The target is a glycosyl hydrolase 108 family protein from Oligoflexus.

Target sequence: MKTFDEIIDFIIDNIEGGYANIPWDKGGETNMGISVRAHPELKGRIKDLTRDEAKEIYWDEYWLPADLPSYPEKARLVVFDGAIHHPRDNPLIVQEALNLIGFNVKKDGIVGPITKSALQRLQKKDQLRFVSAYCRMRHEFLRTRRDYPKARNSWDNRVYLTCAAS

Starting nanobody, numbered sequentially along the chain: EVQLLESGGGEVQPGGSLRLSCAASGFTFSSYYMSWYRQAPGKQREWVSHIYTRGTTFYAESVKGRFTISRDNAKNTLYLQMSSLRAEDTAVYYCARVDWAGGLRTFVWGQGTLVTVKP

A model of the two together, with the target as the first chain:
């Protein structure tokens, strides 16, 4: 999976799913992973959100700000799913993964020029090692979250599915 | 430096029309989704409409069917065509670039343009 359309279709179809209203989920009502809490302008219409509308939201609010094209193609699915799920913490997880496989980037939570240079220097054999390291660091991060005991099956499943599909 | 400059506000009778413009500079306009917000006297700033980089539009319920947001990426300009104006549409209208930084929405605001719909 290389393109935004391939990756987001996988995430919607296999990770986020259709309409849901999960009481313990901070996001409230969701459809294709888009929540009323994050998008109050969609109140009253979230259930009728189309796939094309959802993909526009993901492109503008997650794909472009996270600069996914600067990542190696093999890493885009796992990194993008993390950018959707934990956007604030995802840069640190990327940096931890790079350092786990032998880089030495500052863990400042900002994917800036130094971190991007490290990602660009990943040779083909190291991209698989990066994906594995990212998924490990992501799982360790999720285990520290207050909601992990309630969300364990869902969060573990998304980590494993995205890693296996990379 | 990022700049957003609104124009096109004025006085209008109920049922009238206005077209607001927002001239953008200092950034790659086509790479950002853009919004209109408004602030009536004594009220909080409220969302009116936004247009995503690939053209999808969303509207607040109060303006749906009366307002049309559009963009011209070649001219770096955002538009709001307002029709069937009502007294409750009276407000300062703001152009906004919306950034999604670290999981938080942040905004770059224009100075605003006043729309007055006479009673």
């Amino acid at each position: 999976m290389k393109t935004f359309d391939e990756i987001i279709d996988f995430i919607i179809d296999n990770i986020e799913g259709g309409y849901a209203n999960i009481p313990w989920d901070k996001g409230g009502e969701t459809n294709m992973g888009i929540s009323v809490r994050a998008h109050p302008e969609l109140k009253g219409r979230i259930k009728d959100l189309t796939r094309d509308e959802a993909k526009e939201i993901y492109w503008d609010e997650y794909w472009l700000p996270a600069d996914l094209p600067s990542y190696p193609e093999k890493a885009r699915l796992v990194v993008f799913d993390g950018a959707i799920h934990h956007p604030r913490d995802n840069p640190l997880i990327v940096q931890e993964a790079l350092n786990l496989i032998g880089f030495n980037v500052k863990k400042d939570g900002i994917v800036g020029p130094i971190t991007k240079s490290a990602l660009q220097r990943l040779q083909k054999k190291d991209q698989l090692r990066f994906v594995s390291a990212y998924c490990r660091m992501r799982h360790e991060f999720l285990r520290t979250r207050r909601d992990y005991p309630k969300a364990r099956n869902s969060w573990d499943n998304r980590v494993y599915l995205t890693c296996a599909a990379s | 430096e990022v700049q957003l400059l609104e124009s096109g506000g004025g006085e209008v009778q109920p049922g009238g029309s206005l077209r607001l413009s927002c001239a953008a500079s200092g950034f790659t306009f086509s790479s950002y989704y853009m919004s209109w917000y408004r602030q009536a006297p004594g009220k909080q700033r409220e969302w009116v409409s936004h247009i995503y980089t690939r053209g999808t539009t969303f509207y607040a319920e109060s303006v749906k069917g009366r307002f049309t947001i559009s963009r011209d990426n070649a001219k770096n300009t955002l538009y709001l065509q307002m029709s069937s104006l009502r007294a409750e549409d009276t407000a300062v209208y703001y152009c906004a670039r919306v950034d999604w930084a670290g999981g938080l929405r942040t905004f770059v605001w224009g100075q605003g343009t006043l729309v007055t719909v006479k009673p």

All structures and binding outcomes described here are computational predictions, not measurements.

The first design carries R105K in CDR3, where the binder's Arg105 forms a salt bridge with target Glu41. Applied to the starting sequence, R105K is predicted to be binding-neutral. Lys105 keeps the bridge, suggesting that either positive side chain serves. The starting sequence remains the template, meaning the best design so far.

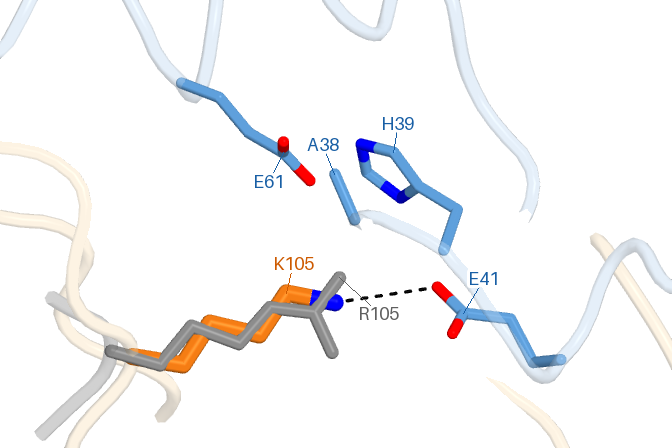
R105K near target Glu41 and Glu61, with the old side chain gray, the new one orange and target residues blue. Dashes in these pictures mark polar contacts in a single prediction; only those that persist from model to model count as bonds in the text.

W100K/R105K repeats that mutation and also replaces CDR3 Trp100, which rests against target Glu61. In terms of predicted binding, the pair leaves the binder on par with the template, which is retained. Lys100 forms a salt bridge with target Glu61 and a hydrogen bond to Tyr62, but Lys105 no longer reaches target Glu41, so gains and losses may cancel.

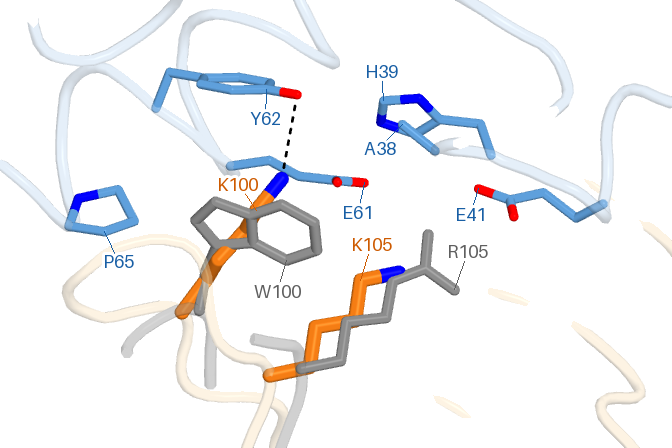
W100K/R105K near target Glu41, Glu61 and Tyr62.

R54N alters CDR2 Arg54, which lies against target Glu56 and Trp59 and forms a salt bridge with the former. With the template as the baseline, R54N sharply lowers predicted affinity. The variant cannot be placed reliably on the target; asparagine probably lacks the reach and charge that suit this site.

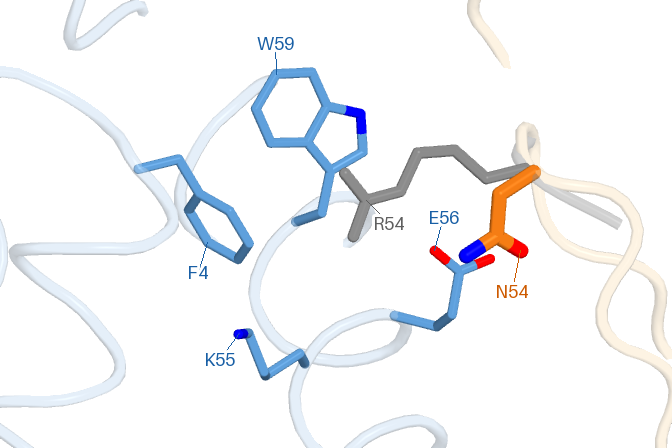
R54N overlaid on the template's pose, near target Glu56 and Trp59.

W100A removes the large CDR3 ring that contacts target Glu61. Applied to the template, it is predicted to favor binding, and this design becomes the template. Ala100 still touches Glu61, while binder Gly102 trades its backbone hydrogen bond with target Arg88 for one with the Glu61 backbone. The smaller side chain may let the loop settle against the target helix.

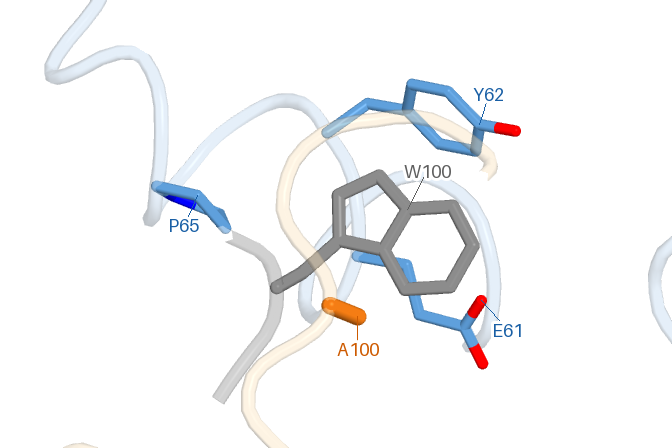
W100A near target Glu61, Tyr62 and Pro65.

Y52N replaces CDR2 Tyr52, which contacts target Ile57 and Asp60 and hydrogen-bonds to Glu61. For modelled binding, the mutation makes the binder far inferior to the template. No dependable binding arrangement emerges. Asparagine is probably too short to supply both the ring's packing and the hydroxyl's bond.

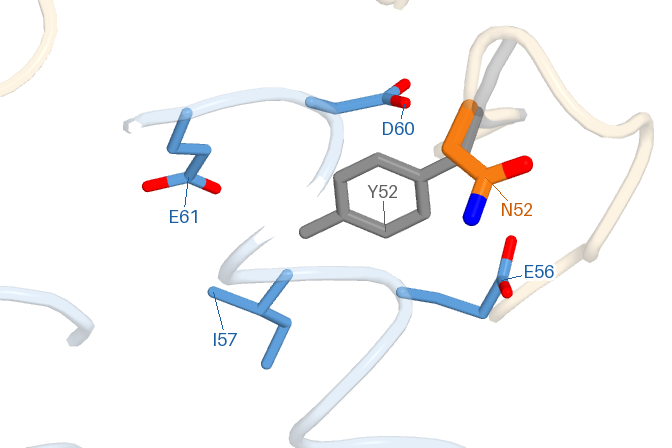
Y52N overlaid on the template's pose, near target Ile57, Asp60 and Glu61.

R54E reverses the charge of the CDR2 arginine beside target Glu56 and Trp59. Relative to the template, it greatly lowers computed affinity. The binder's position is uncertain, but repulsion from target Glu56 and its acidic neighbors is a plausible cause.

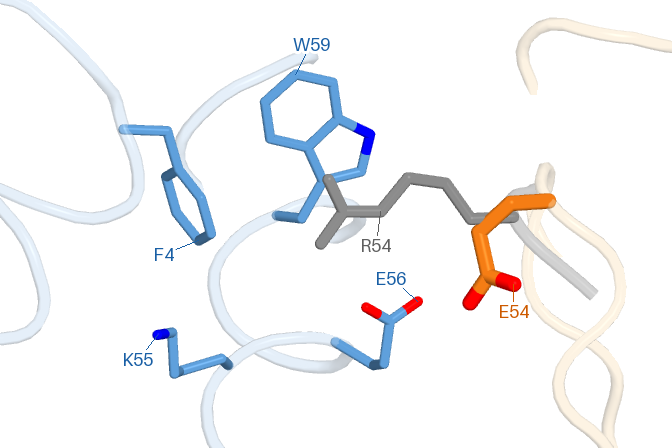
R54E overlaid on the template's pose, near target Glu56 and Trp59.

R54I puts a branched hydrophobic side chain in place of the same arginine. Applied to the template, it is predicted to disfavor binding. Ile54 touches target Glu56 but loses the salt bridge and the Trp59 contact, and binder Tyr52 shifts its hydrogen bond from target Glu61 to Glu41. Isoleucine seems to replace only part of arginine's packing.

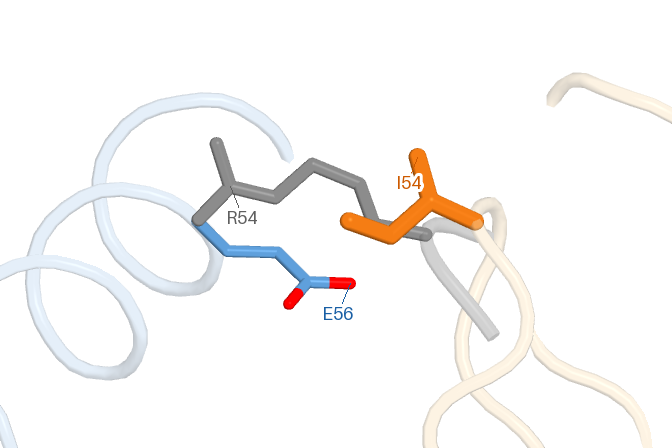
R54I near target Glu56, with the template overlaid on the new pose.

Y52H/G102K changes two residues that hydrogen-bond to target Glu61: CDR2 Tyr52 through its side chain and CDR3 Gly102 through its backbone. The pair is expected to make the binder far inferior to the template. No reliable complex results, and neither mutation can be blamed alone, although the outcome agrees with the earlier loss of Tyr52.

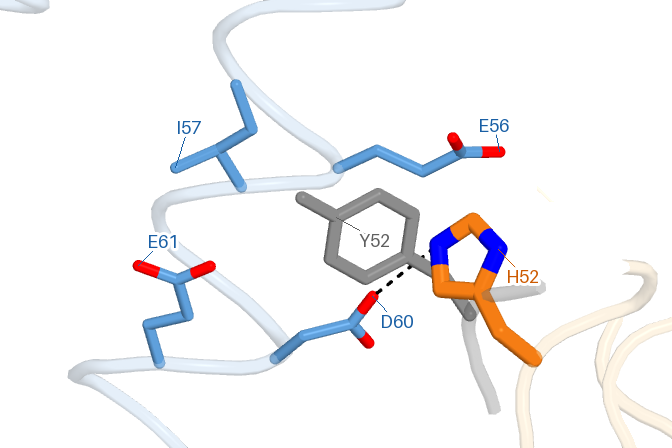
Y52H near target Ile57, Asp60 and Glu61.

T53R replaces CDR2 Thr53, which hydrogen-bonds to target Asp60 through both backbone and side chain. It keeps predicted affinity at the template's baseline and is not carried forward. Arg53 forms a salt bridge with Asp60, which may offset the lost hydrogen bonds, while binder Tyr52 again turns to target Glu41.

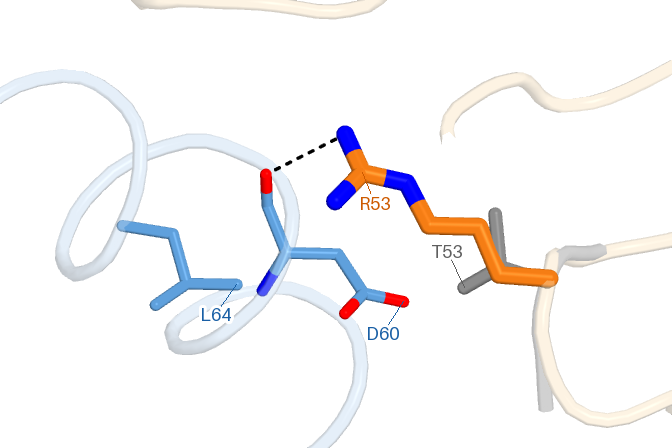
T53R near target Asp60 and Leu64, with the template overlaid on the new pose.

Y33I/T56L alters CDR1 Tyr33, which contacts target Asp60 and hydrogen-bonds to Glu61, and CDR2 Thr56, which hydrogen-bonds to target Glu56. The pair favors binding in the prediction and is adopted into the template. Ile33 still contacts Asp60 and Glu61, without the hydrogen bond. Leu56 spreads over target Glu53, Glu56 and Ile57 and bonds to Glu56 through its backbone, while binder Arg54 loses its salt bridge. Better nonpolar packing may explain the gain, as may binder Lys64 moving away from the like charge of target Arg45, but neither mutation is tested alone.

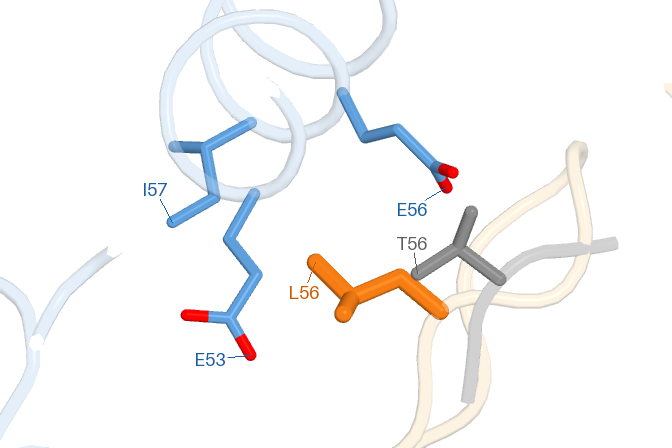
T56L near target Glu53, Glu56 and Ile57.

I33K introduces a positive charge where CDR1 Ile33 sits against target Asp60 and Glu61. In terms of predicted binding, it makes the binder far inferior to the template. Lys33 forms salt bridges with target Glu41 and Glu61, but binder Tyr52 loses its hold on Glu61 and binder Leu56 loses its backbone hydrogen bond. The new charge pairs apparently cannot repay the disrupted contacts.

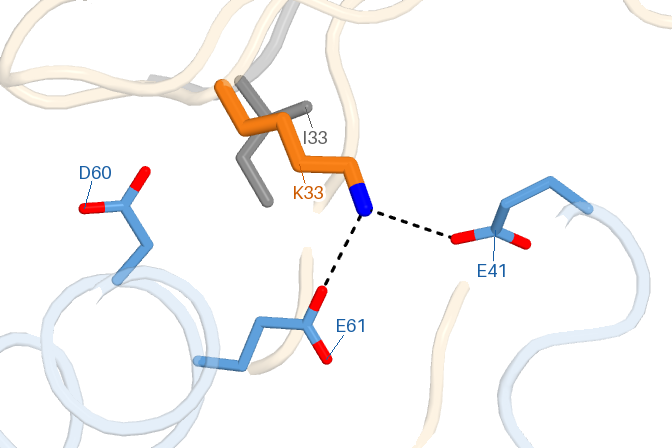
I33K near target Glu41, Asp60 and Glu61.

A101F enlarges CDR3 Ala101, which only grazes target Glu61 and Pro65. With the template as the baseline, it raises predicted affinity and is carried forward. Phe101 lies against target Tyr62, Pro65, Ala66 and Pro87. Covering this largely nonpolar patch probably outweighs the loss of the backbone bond between binder Gly102 and target Glu61.

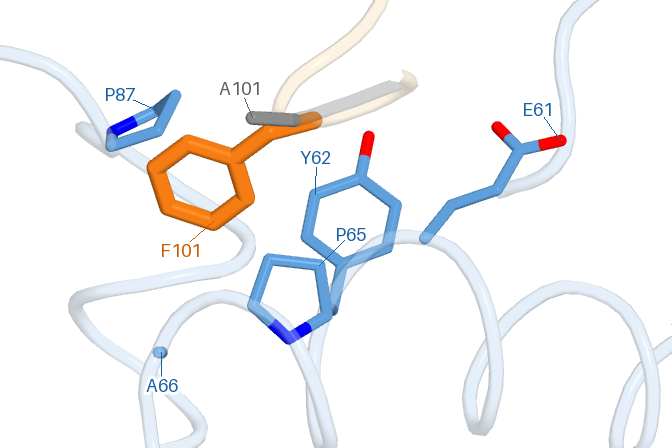
A101F near target Tyr62, Pro65, Ala66 and Pro87.

Y52N/F58N removes two CDR2 rings: Tyr52, on target Ile57, Asp60 and Glu61, and Phe58, on target Glu41 and Leu42. Applied to the template, the pair is predicted to strongly disfavor binding. The binder has no trustworthy placement, as with Y52N alone, so losing the tyrosine may be explanation enough.

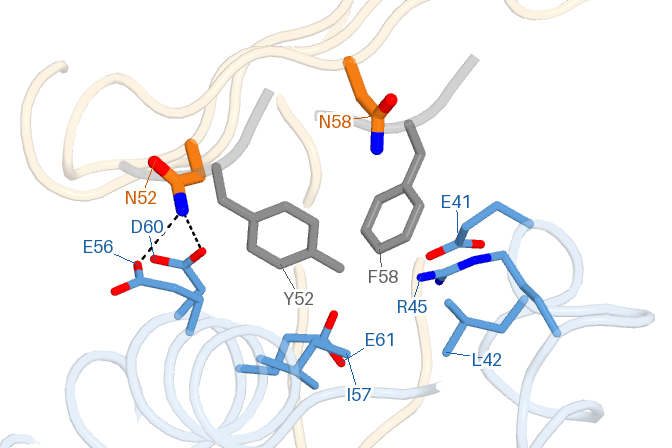
Y52N/F58N near target Glu41, Leu42, Ile57, Asp60 and Glu61.

F58N alone replaces the ring that meets target Glu41 and Leu42. For computed binding, it leaves the binder on par with the template, which keeps Phe58. Asn58 still contacts Glu41, and binder His50 and Gly55 gain contacts with target Glu41 and Glu56, respectively. This points to Y52N as the main cause of the preceding loss.

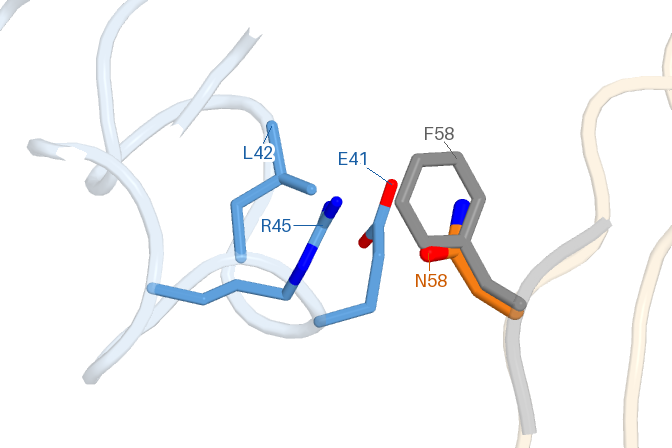
F58N near target Glu41, Leu42 and Arg45.

G102A/G103Y adds side chains to two CDR3 glycines. Gly102 brushes target Glu61, Tyr62, Pro87 and Arg88, and Gly103 lightly meets target Ala38 and Tyr62. Relative to the template, the pair lowers predicted affinity. Both new residues contact target Pro87, and Ala102 also presses on Tyr62 and forms a backbone hydrogen bond with Glu61. These added contacts do not explain the decline; the loop may need glycine's flexibility at one or both positions.

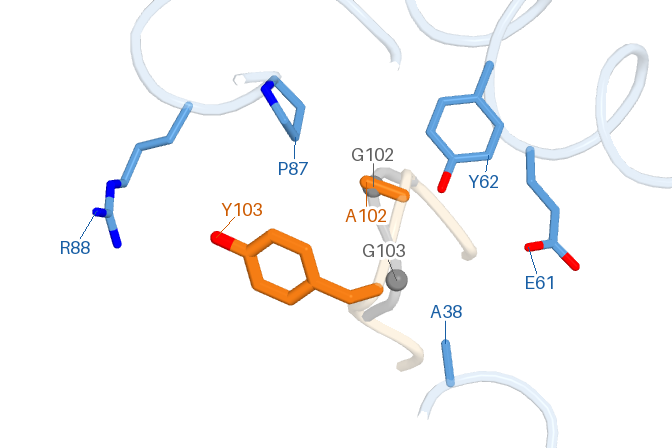
G102A/G103Y near target Glu61, Tyr62 and Pro87.

R54Y/G103F places aromatic rings at CDR2 Arg54, which lies along target Glu56 and Trp59, and at CDR3 Gly103, which makes little contact. Applied to the template, the pair is expected to strongly disfavor binding. Tyr54 keeps both neighbors and Phe103 hardly engages the target, while binder Phe101 loses contact with target Tyr62 and Pro65. Lost charge at position 54, a disturbed CDR3, or both could be responsible.

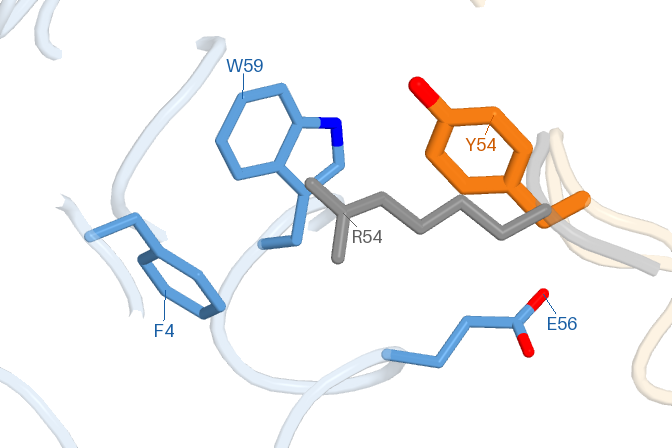
R54Y near target Phe4, Glu56 and Trp59.

The best design overall carries Y33I/T56L/W100A/A101F. It has a confidently modelled interface and is predicted to bind far better than the starting nanobody.

Final sequence: EVQLLESGGGEVQPGGSLRLSCAASGFTFSSYIMSWYRQAPGKQREWVSHIYTRGLTFYAESVKGRFTISRDNAKNTLYLQMSSLRAEDTAVYYCARVDAFGGLRTFVWGQGTLVTVKP

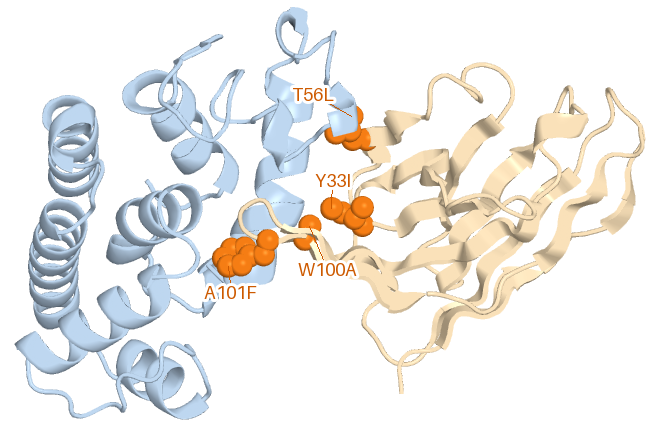
The final complex, with the target pale blue, the binder pale orange and side chains that differ from the start as orange spheres.

The predictions favor a binder that packs closely along the target's acidic helical surface from Glu53 to Glu61 and covers the adjacent nonpolar patch. In CDR2, they favor tyrosine at 52, for its ring and its hydrogen bond to target Glu61, and the long, positive arginine at 54, against target Glu56 and Trp59. Aliphatic residues at binder positions 33 and 56 are favored as a pair. In CDR3, the preference is for a small residue at 100 and an aromatic ring at 101, facing target Tyr62, Pro65, Ala66 and Pro87. Binder positions 53, 58 and 105 each tolerate the substitution tried.

The predictions argue against replacing binder Tyr52 or Arg54, placing lysine at 33, or enlarging Gly102 and Gly103 together. Although this surface is acidic, adding salt bridges brings no predicted gain in these designs, and close fit appears to matter more than extra positive charge.